# A nanobody against a GspG domain protein

The target is a type II secretion system protein GspG C-terminal domain-containing protein from Pseudoalteromonas luteoviolacea, possibly just one domain of it. The site lies mostly on beta strands and mixes aromatic, aliphatic and charged side chains.

Target sequence: MITSLFGNQTDKDVSRVLKIAEALAIYHTKPSNNLADLNALKTLTELHPELLNTVPLDKWGSPFEYRYLTHSPLTFMIYSSGSIRQNNTFTFYLFREENNRFIMAKVES

Starting binder, a 115-residue nanobody: QLQLVESGGGLVQAGGSMRLSCAASRNVLFYILGWHRQAPGKQRELVAKIFVDITHYADSVKGRFTISRDNTKNTVYLQMNSLKVEDTAVYYCAANAFGDGTDYWGQGTQVTVSS

Modelled complex:
């Protein structure tokens, strides 16, 4: 199998997660938009299809999930529901606002 | 350095209940927290884990055990109901560090379920 150096591009999920986070970041730029009031990514696709057309799927075919975490500092997460169900692995992508941009870190166990 | 201290273990009769606590020495809001157990002669196994409010349980404990947390106390709990002799083990609190994969472990607390 030739995929060993880059695998099955294990970071394809990262690319999809970053697309979601970019949509959320743009949504956040308008003062009337509150990330805490956004209960699901599907709601974002319905309100702002120009930011996020569909909810991307993780590598197990499950839609990514969104969760608002804290206001100060502003923190939210995107996570792979398929990873939990199919692999018993928590895979969370945390985003924290710092200096008007979001810093991402992966939490996996 | 993060320190984890378990408490609440002991002897309990089958069918009984017990609550384990694990106090963290600092904020663990963005850590994956969990309980593992190791019975004599067996490998350590995951019992339950939690990140924020997302939980996962081993099949052998689903419906009987509940993991929860109190972020104001930096404490994670394991409520164990309908205990069986097979639940006898040393229970370890664990935390997985944000971003670096470092695991932190408590010293363990013995749970003994007598018939």
């Amino acid at each position: 199998m030739i995929t060993s150096l880059f695998g099955n591009q294990t970071d394809k999920d990262v690319s999809r997660v970053l697309k979601i986070a970019e949509a959320l970041a743009i949504y956040h730029t308008k003062p009337s938009n509150n990330l805490a009031d956004l209960n699901a990514l599907k709601t974002l696709t319905e309100l702002h299809p120009e930011l996020l057309n569909t909810v991307p799927l993780d590598k197990w075919g499950s839609p990514f999930e969104y969760r608002y975490l804290t206001h100060s500092p502003l923190t939210f997460m995107i996570y792979s529901s398929g990873s939990i169900r199919q692999n018993n692995t928590f895979t969370f992508y945390l985003f924290r606002e710092e200096n008007n941009r979001f810093i991402m870190a992966k939490v996996e166990s | 350095q993060l320190q984890l201290v378990e408490s609440g273990g002991g002897l309990v009769q089958a069918g009984g209940s017990m609550r384990l606590s694990c106090a963290a020495s600092r904020n663990v809001l963005f850590y994956i927290l969990g309980w593992h157990r190791q019975a004599p002669g067996k490998q350590r196994e995951l019992v339950a884990k939690i990140f924020v409010d997302i939980t996962h349980y081993a099949d052998s404990v689903k419906g009987r055990f509940t993991i929860s947390r109190d972020n104001t106390k930096n404490t994670v709990y394991l409520q164990m109901n309908s205990l069986k002799v097979e639940d006898t083990a040393v229970y370890y609190c664990a935390a997985n560090a944000f971003g670096d994969g470092t695991d932190y472990w408590g010293q363990g607390t013995q749970v003994t379920v007598s018939s």

None of these binders has been made or assayed, so all structures and outcomes are computed. Numbering runs sequentially along each chain and follows no antibody scheme. Each variant carries one substitution in the binder and is compared with the baseline, the best design so far.

## CDR1 and CDR2 near target F90 and R67

Binder I32, in CDR1, rests against target F90, V107, E108 and S109. If I32->L is the only change, does binding stay the same?

Prediction: No, it is expected to decrease. The variant cannot be placed reliably on the target, so its contacts offer no explanation.

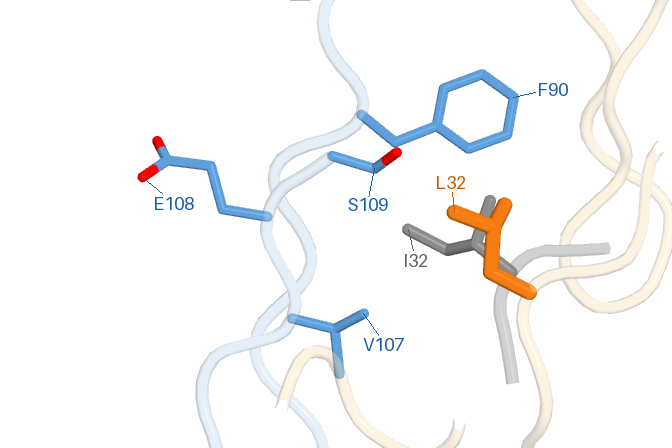
I32->L beside target F90, V107, E108 and S109, with the old side chain gray, the new one orange and target residues blue. Only one of the repeated predictions is pictured each time, with dashes for its possible hydrogen bonds; the description keeps to bonds found in a majority of the models.

Binder I54, in CDR2, lies against target Y79, F90 and F92. Does I54->V hurt or help binding?

Prediction: It hurts. No dependable bound structure emerges, but valine, one carbon smaller, may fill this aromatic patch less well.

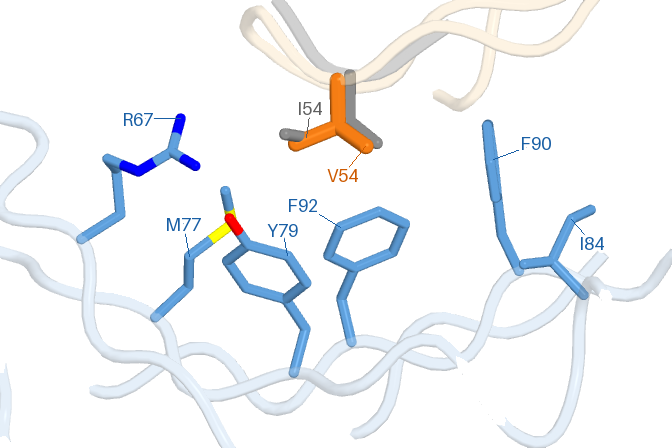
I54->V with target residues including Y79, F90 and F92.

Binder D53, also in CDR2, forms a salt bridge with target R67. Would you expect D53->I to help the binder engage?

Prediction: No, it should greatly hinder engagement. The binding geometry is uncertain, though isoleucine has no charge to pair with arginine.

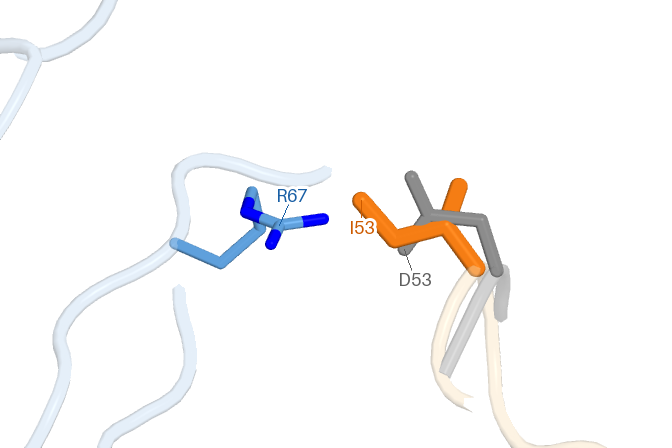
D53->I, laid onto the earlier design's pose, beside target R67.

Does D53->L, replacing the same partner of target R67, sacrifice binding strength?

Prediction: Yes, predicted strength falls sharply. The placement is again unreliable, and the missing charge is the likely cause.

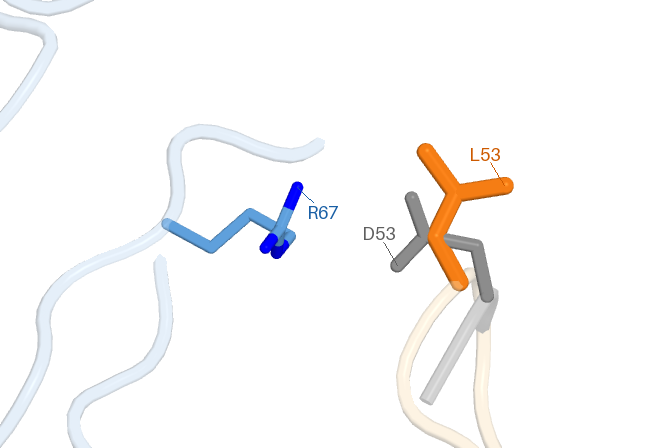
D53->L beside target R67.

If D53->T alone replaces the aspartate paired with target R67, is binding unchanged?

Prediction: No, it should decrease, though less than with isoleucine or leucine. The new contacts are uncertain, but a small polar group may be a partial substitute at best.

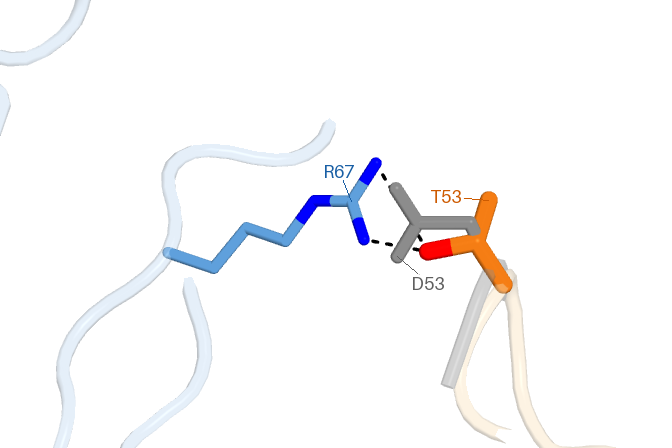
D53->T beside target R67.

## CDR3 and CDR2 across the target's strands

Binder F98, in CDR3, sits against target L94, A105 and V107. Does F98->E hurt or help?

Prediction: It helps greatly, and this variant becomes the baseline. E98 forms a salt bridge with target R96. Pairing with that arginine appears to be worth more than the ring's nonpolar contacts.

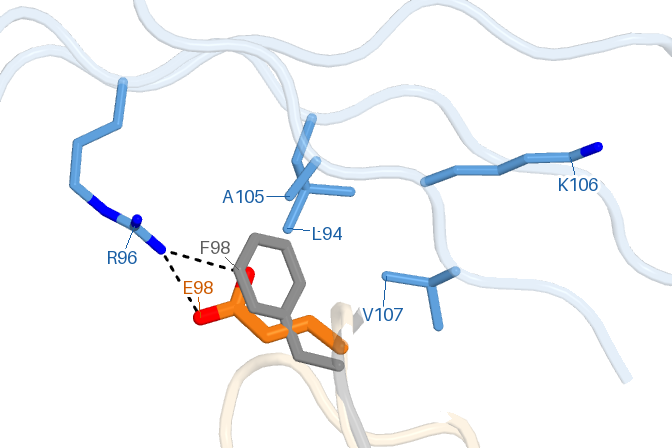
F98->E among target L94, R96, A105, K106 and V107.

With E98 in place, binder I54 still meets target Y79, F90 and F92. Should I54->L improve engagement?

Prediction: No, it should hinder it. L54 keeps target Y79 and F92 but loses F90. Leucine matches isoleucine in size, so the position of the branch probably matters.

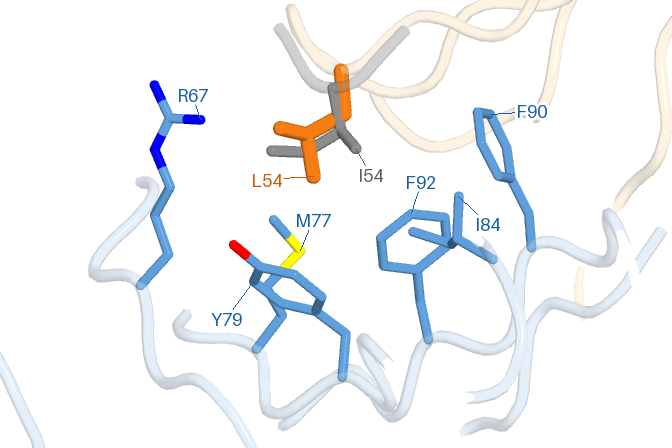
I54->L with target residues including Y79, F90 and F92.

Does I54->Q, at the residue touching those same target rings, cost binding strength?

Prediction: Yes, the computed loss is large. Q54 retains only target F92, and binder F30 loses target T75. A polar amide likely suits the aromatic patch poorly.

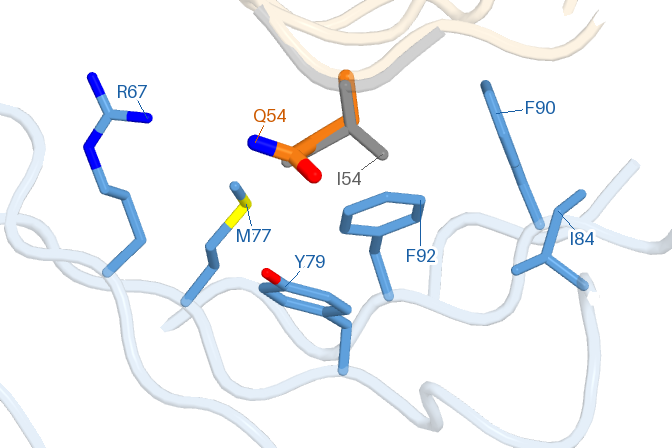
I54->Q with target residues including Y79, F90 and F92.

Binder D53 still pairs with target R67. Would binding hold steady with D53->A as the only difference?

Prediction: No, it is expected to drop steeply. A53 only grazes target R67, although binder E98 gains contact with target V107. The lost salt bridge is the simplest explanation.

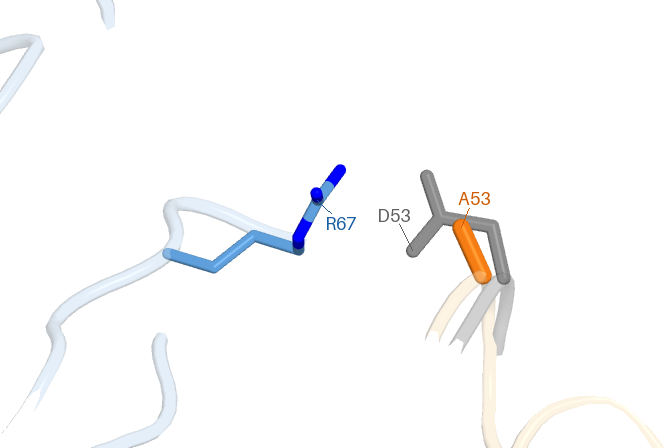
D53->A beside target R67.

## Around target L94, K106 and F90

Binder F30, in CDR1, contacts target L69, T75 and L94. Does F30->Y help or hurt?

Prediction: It helps, and Y30 joins E98 in the baseline. The ring keeps target L69 and L94 but leaves T75, while binder N96 gains a hydrogen bond to target S109. That bond may contribute, but the tyrosine's own contacts do not explain the gain.

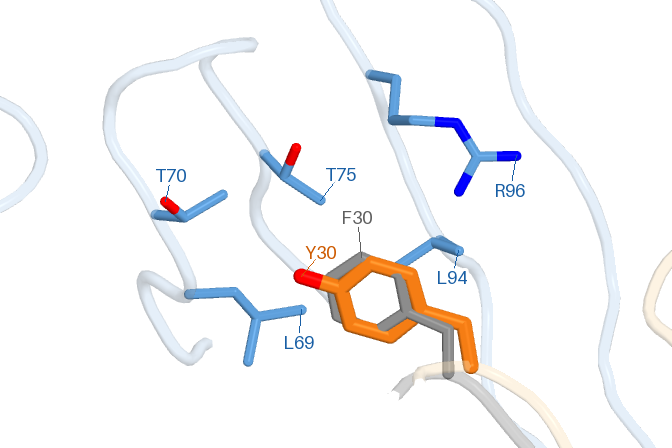
F30->Y among target L69, T70, T75, L94 and R96.

Binder G99, in CDR3, shares a backbone-to-backbone hydrogen bond with target K106. Would you expect G99->N to aid engagement?

Prediction: Yes, it should, and N99 is carried into the baseline. It keeps that bond, adds another to the backbone of target K106 and contacts target A105. These additions probably anchor the loop along the strand, outweighing the loss of binder N96's hydrogen bond to target S109.

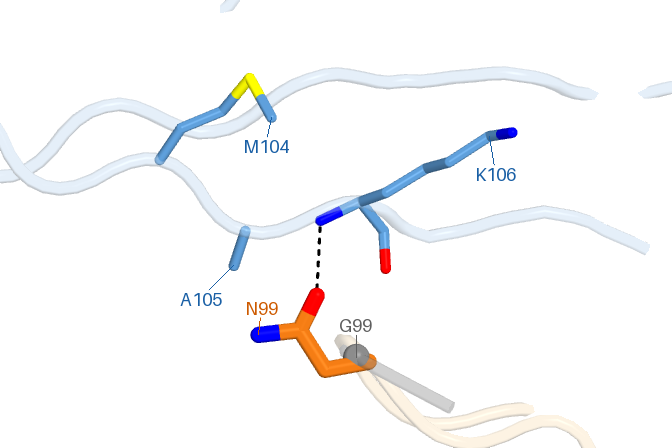
G99->N beside target M104, A105 and K106.

Binder Y30 leans on target L69 and L94. Does Y30->Q sacrifice strength?

Prediction: Yes, modelled binding is much weaker. Q30 keeps target L94 and hydrogen-bonds to target R96 but loses L69, and binder N96 parts from target S109. The new bond apparently cannot replace the ring's packing.

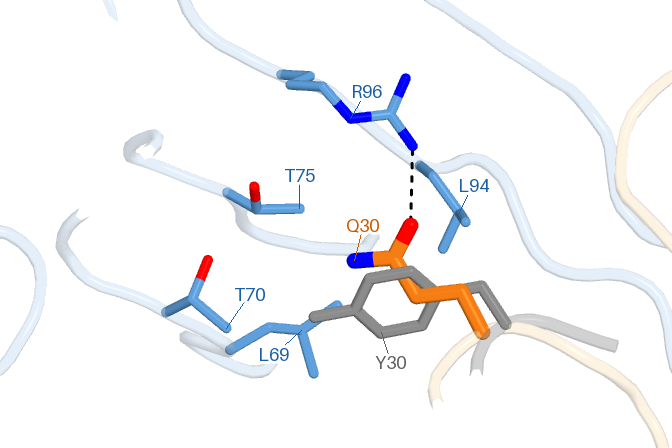
Y30->Q among target L69, T70, T75, L94 and R96.

Binder I50, in CDR2, only brushes target F90. If I50->Y is the sole change, does binding remain the same?

Prediction: No, it should decrease greatly. Y50 is just as marginal to the interface, and binder V52 loses target L69. The bulky ring may disturb the shape of CDR2, though the contacts do not establish this.

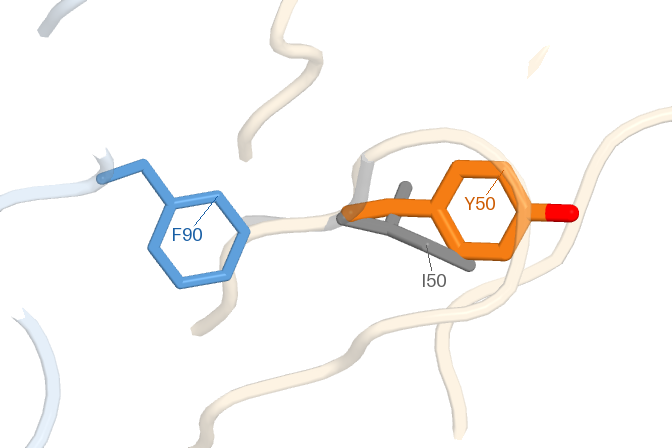
I50->Y near target F90.

Does Y30->I, replacing the binder ring that spans target L69 and L94, hurt or help?

Prediction: It hurts badly. I30 reaches only target L94. Both glutamine and isoleucine lose target L69, which suggests that a ring's reach matters and that hydrophobicity alone is not enough.

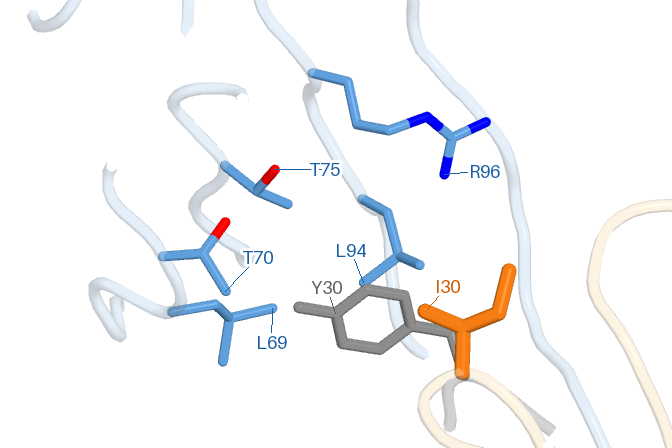
Y30->I among target L69, T70, T75, L94 and R96.

## The surface around target V107

Binder A97, in CDR3, makes only glancing contact with target K106 and V107. Should A97->W help the binder engage?

Prediction: No, it should strongly hinder engagement. W97 lies against target L94, A105 and V107, but binder E98 loses its salt bridge to target R96, and both E98 and N99 lose target A105. Tryptophan seems to displace more valuable neighbours.

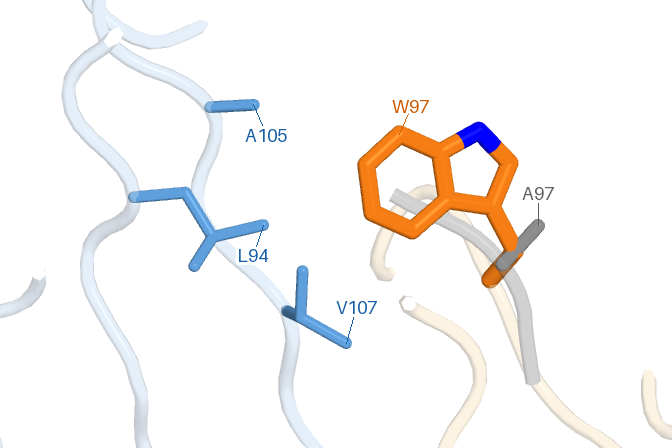
A97->W beside target L94, A105 and V107.

Does A97->G, trimming the residue that skims target K106 and V107, give up strength?

Prediction: No, predicted strength is about the same, and the baseline keeps A97. G97 makes the same faint contacts, although binder K49 loses its hydrogen bond to the backbone of target S109. The methyl group probably contributes little.

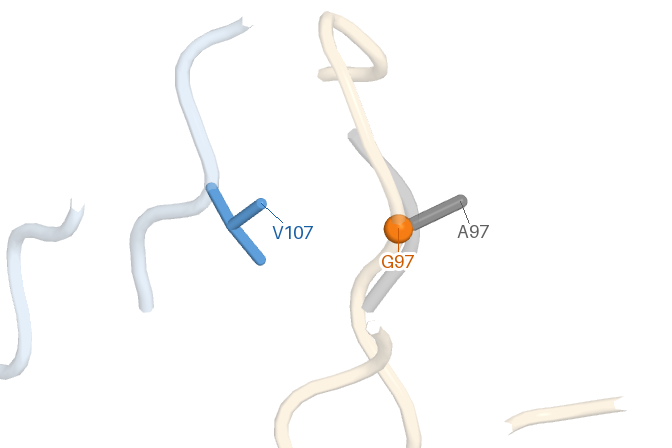
A97->G beside target V107.

Binder F51, in CDR2, nestles among target M77, F90, F92, L94 and V107. Would F51->I alone leave binding unchanged?

Prediction: No, a large decrease is expected. I51 loses target L94 and V107, and binder H56 loses a hydrogen bond to target N88. Binder Y30 and I54 gain contacts with target T75 and R67, respectively, but isoleucine is probably too short to span the hydrophobic centre.

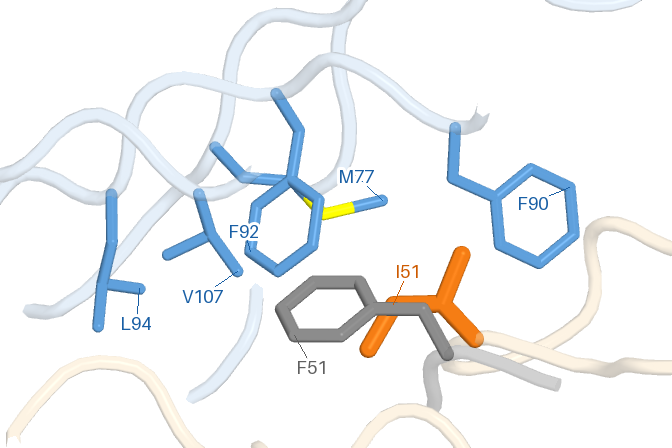
F51->I among target M77, F90, F92, L94 and V107.

In the current baseline, binder I32 still touches target F90, V107, E108 and S109. Does I32->L hurt or help in this setting?

Prediction: It hurts greatly. L32 keeps target F90 and S109 but loses V107 and E108. Isoleucine's branching likely fits this surface better, consistent with the result in the starting design.

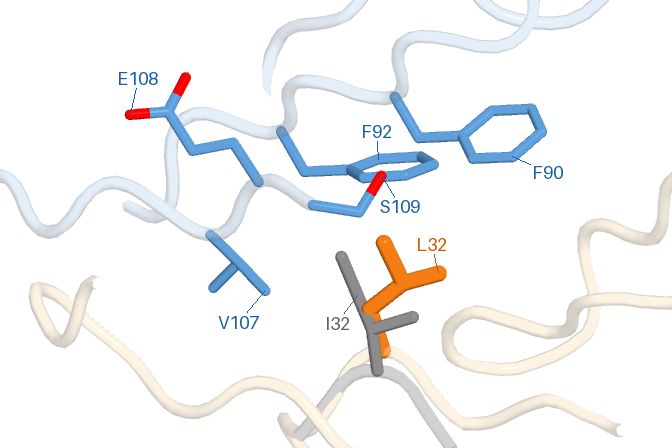
I32->L among target F90, F92, V107, E108 and S109.

## The whole interface

The best design overall carries F30->Y, F98->E and G99->N. It is predicted to bind far better than the starting nanobody, and its interface is modelled with confidence.

Final sequence: QLQLVESGGGLVQAGGSMRLSCAASRNVLYYILGWHRQAPGKQRELVAKIFVDITHYADSVKGRFTISRDNTKNTVYLQMNSLKVEDTAVYYCAANAENDGTDYWGQGTQVTVSS

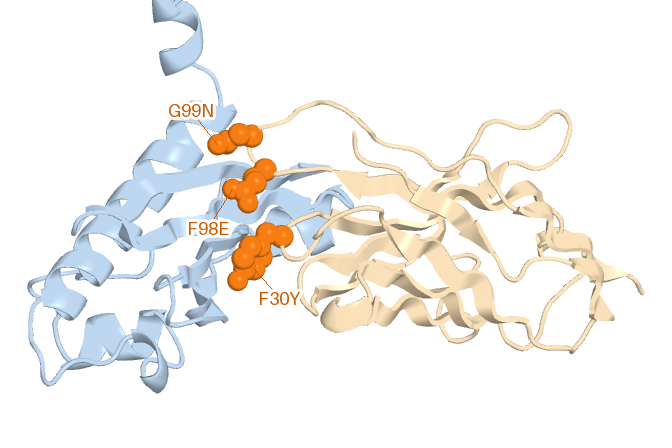
The final complex, with the target pale blue, the binder pale orange and the side chains that differ from the start as orange spheres.

The predictions favor a closely fitted nonpolar centre flanked by acidic residues. In the centre, binder F51 spans the target's hydrophobic strand surface, I32 meets target F90 and V107, and I54 meets target Y79 and F92. Binder position 30 does best with an aromatic ring, preferably tyrosine, across target L69 and L94.

On the flanks, binder D53 and E98 pair with target R67 and R96, and binder N99 hydrogen-bonds to the backbone of target K106. Binder K49 and H56 add hydrogen bonds at target N88, though no variant tests them.

The predictions argue against removing the charge at binder position 53, replacing the rings at 30 or 51 with nonaromatic side chains, or exchanging the isoleucines at 32 and 54 even for close relatives. They also disfavor large aromatics at binder positions 50 and 97, where added bulk appears to cost neighbouring residues their contacts.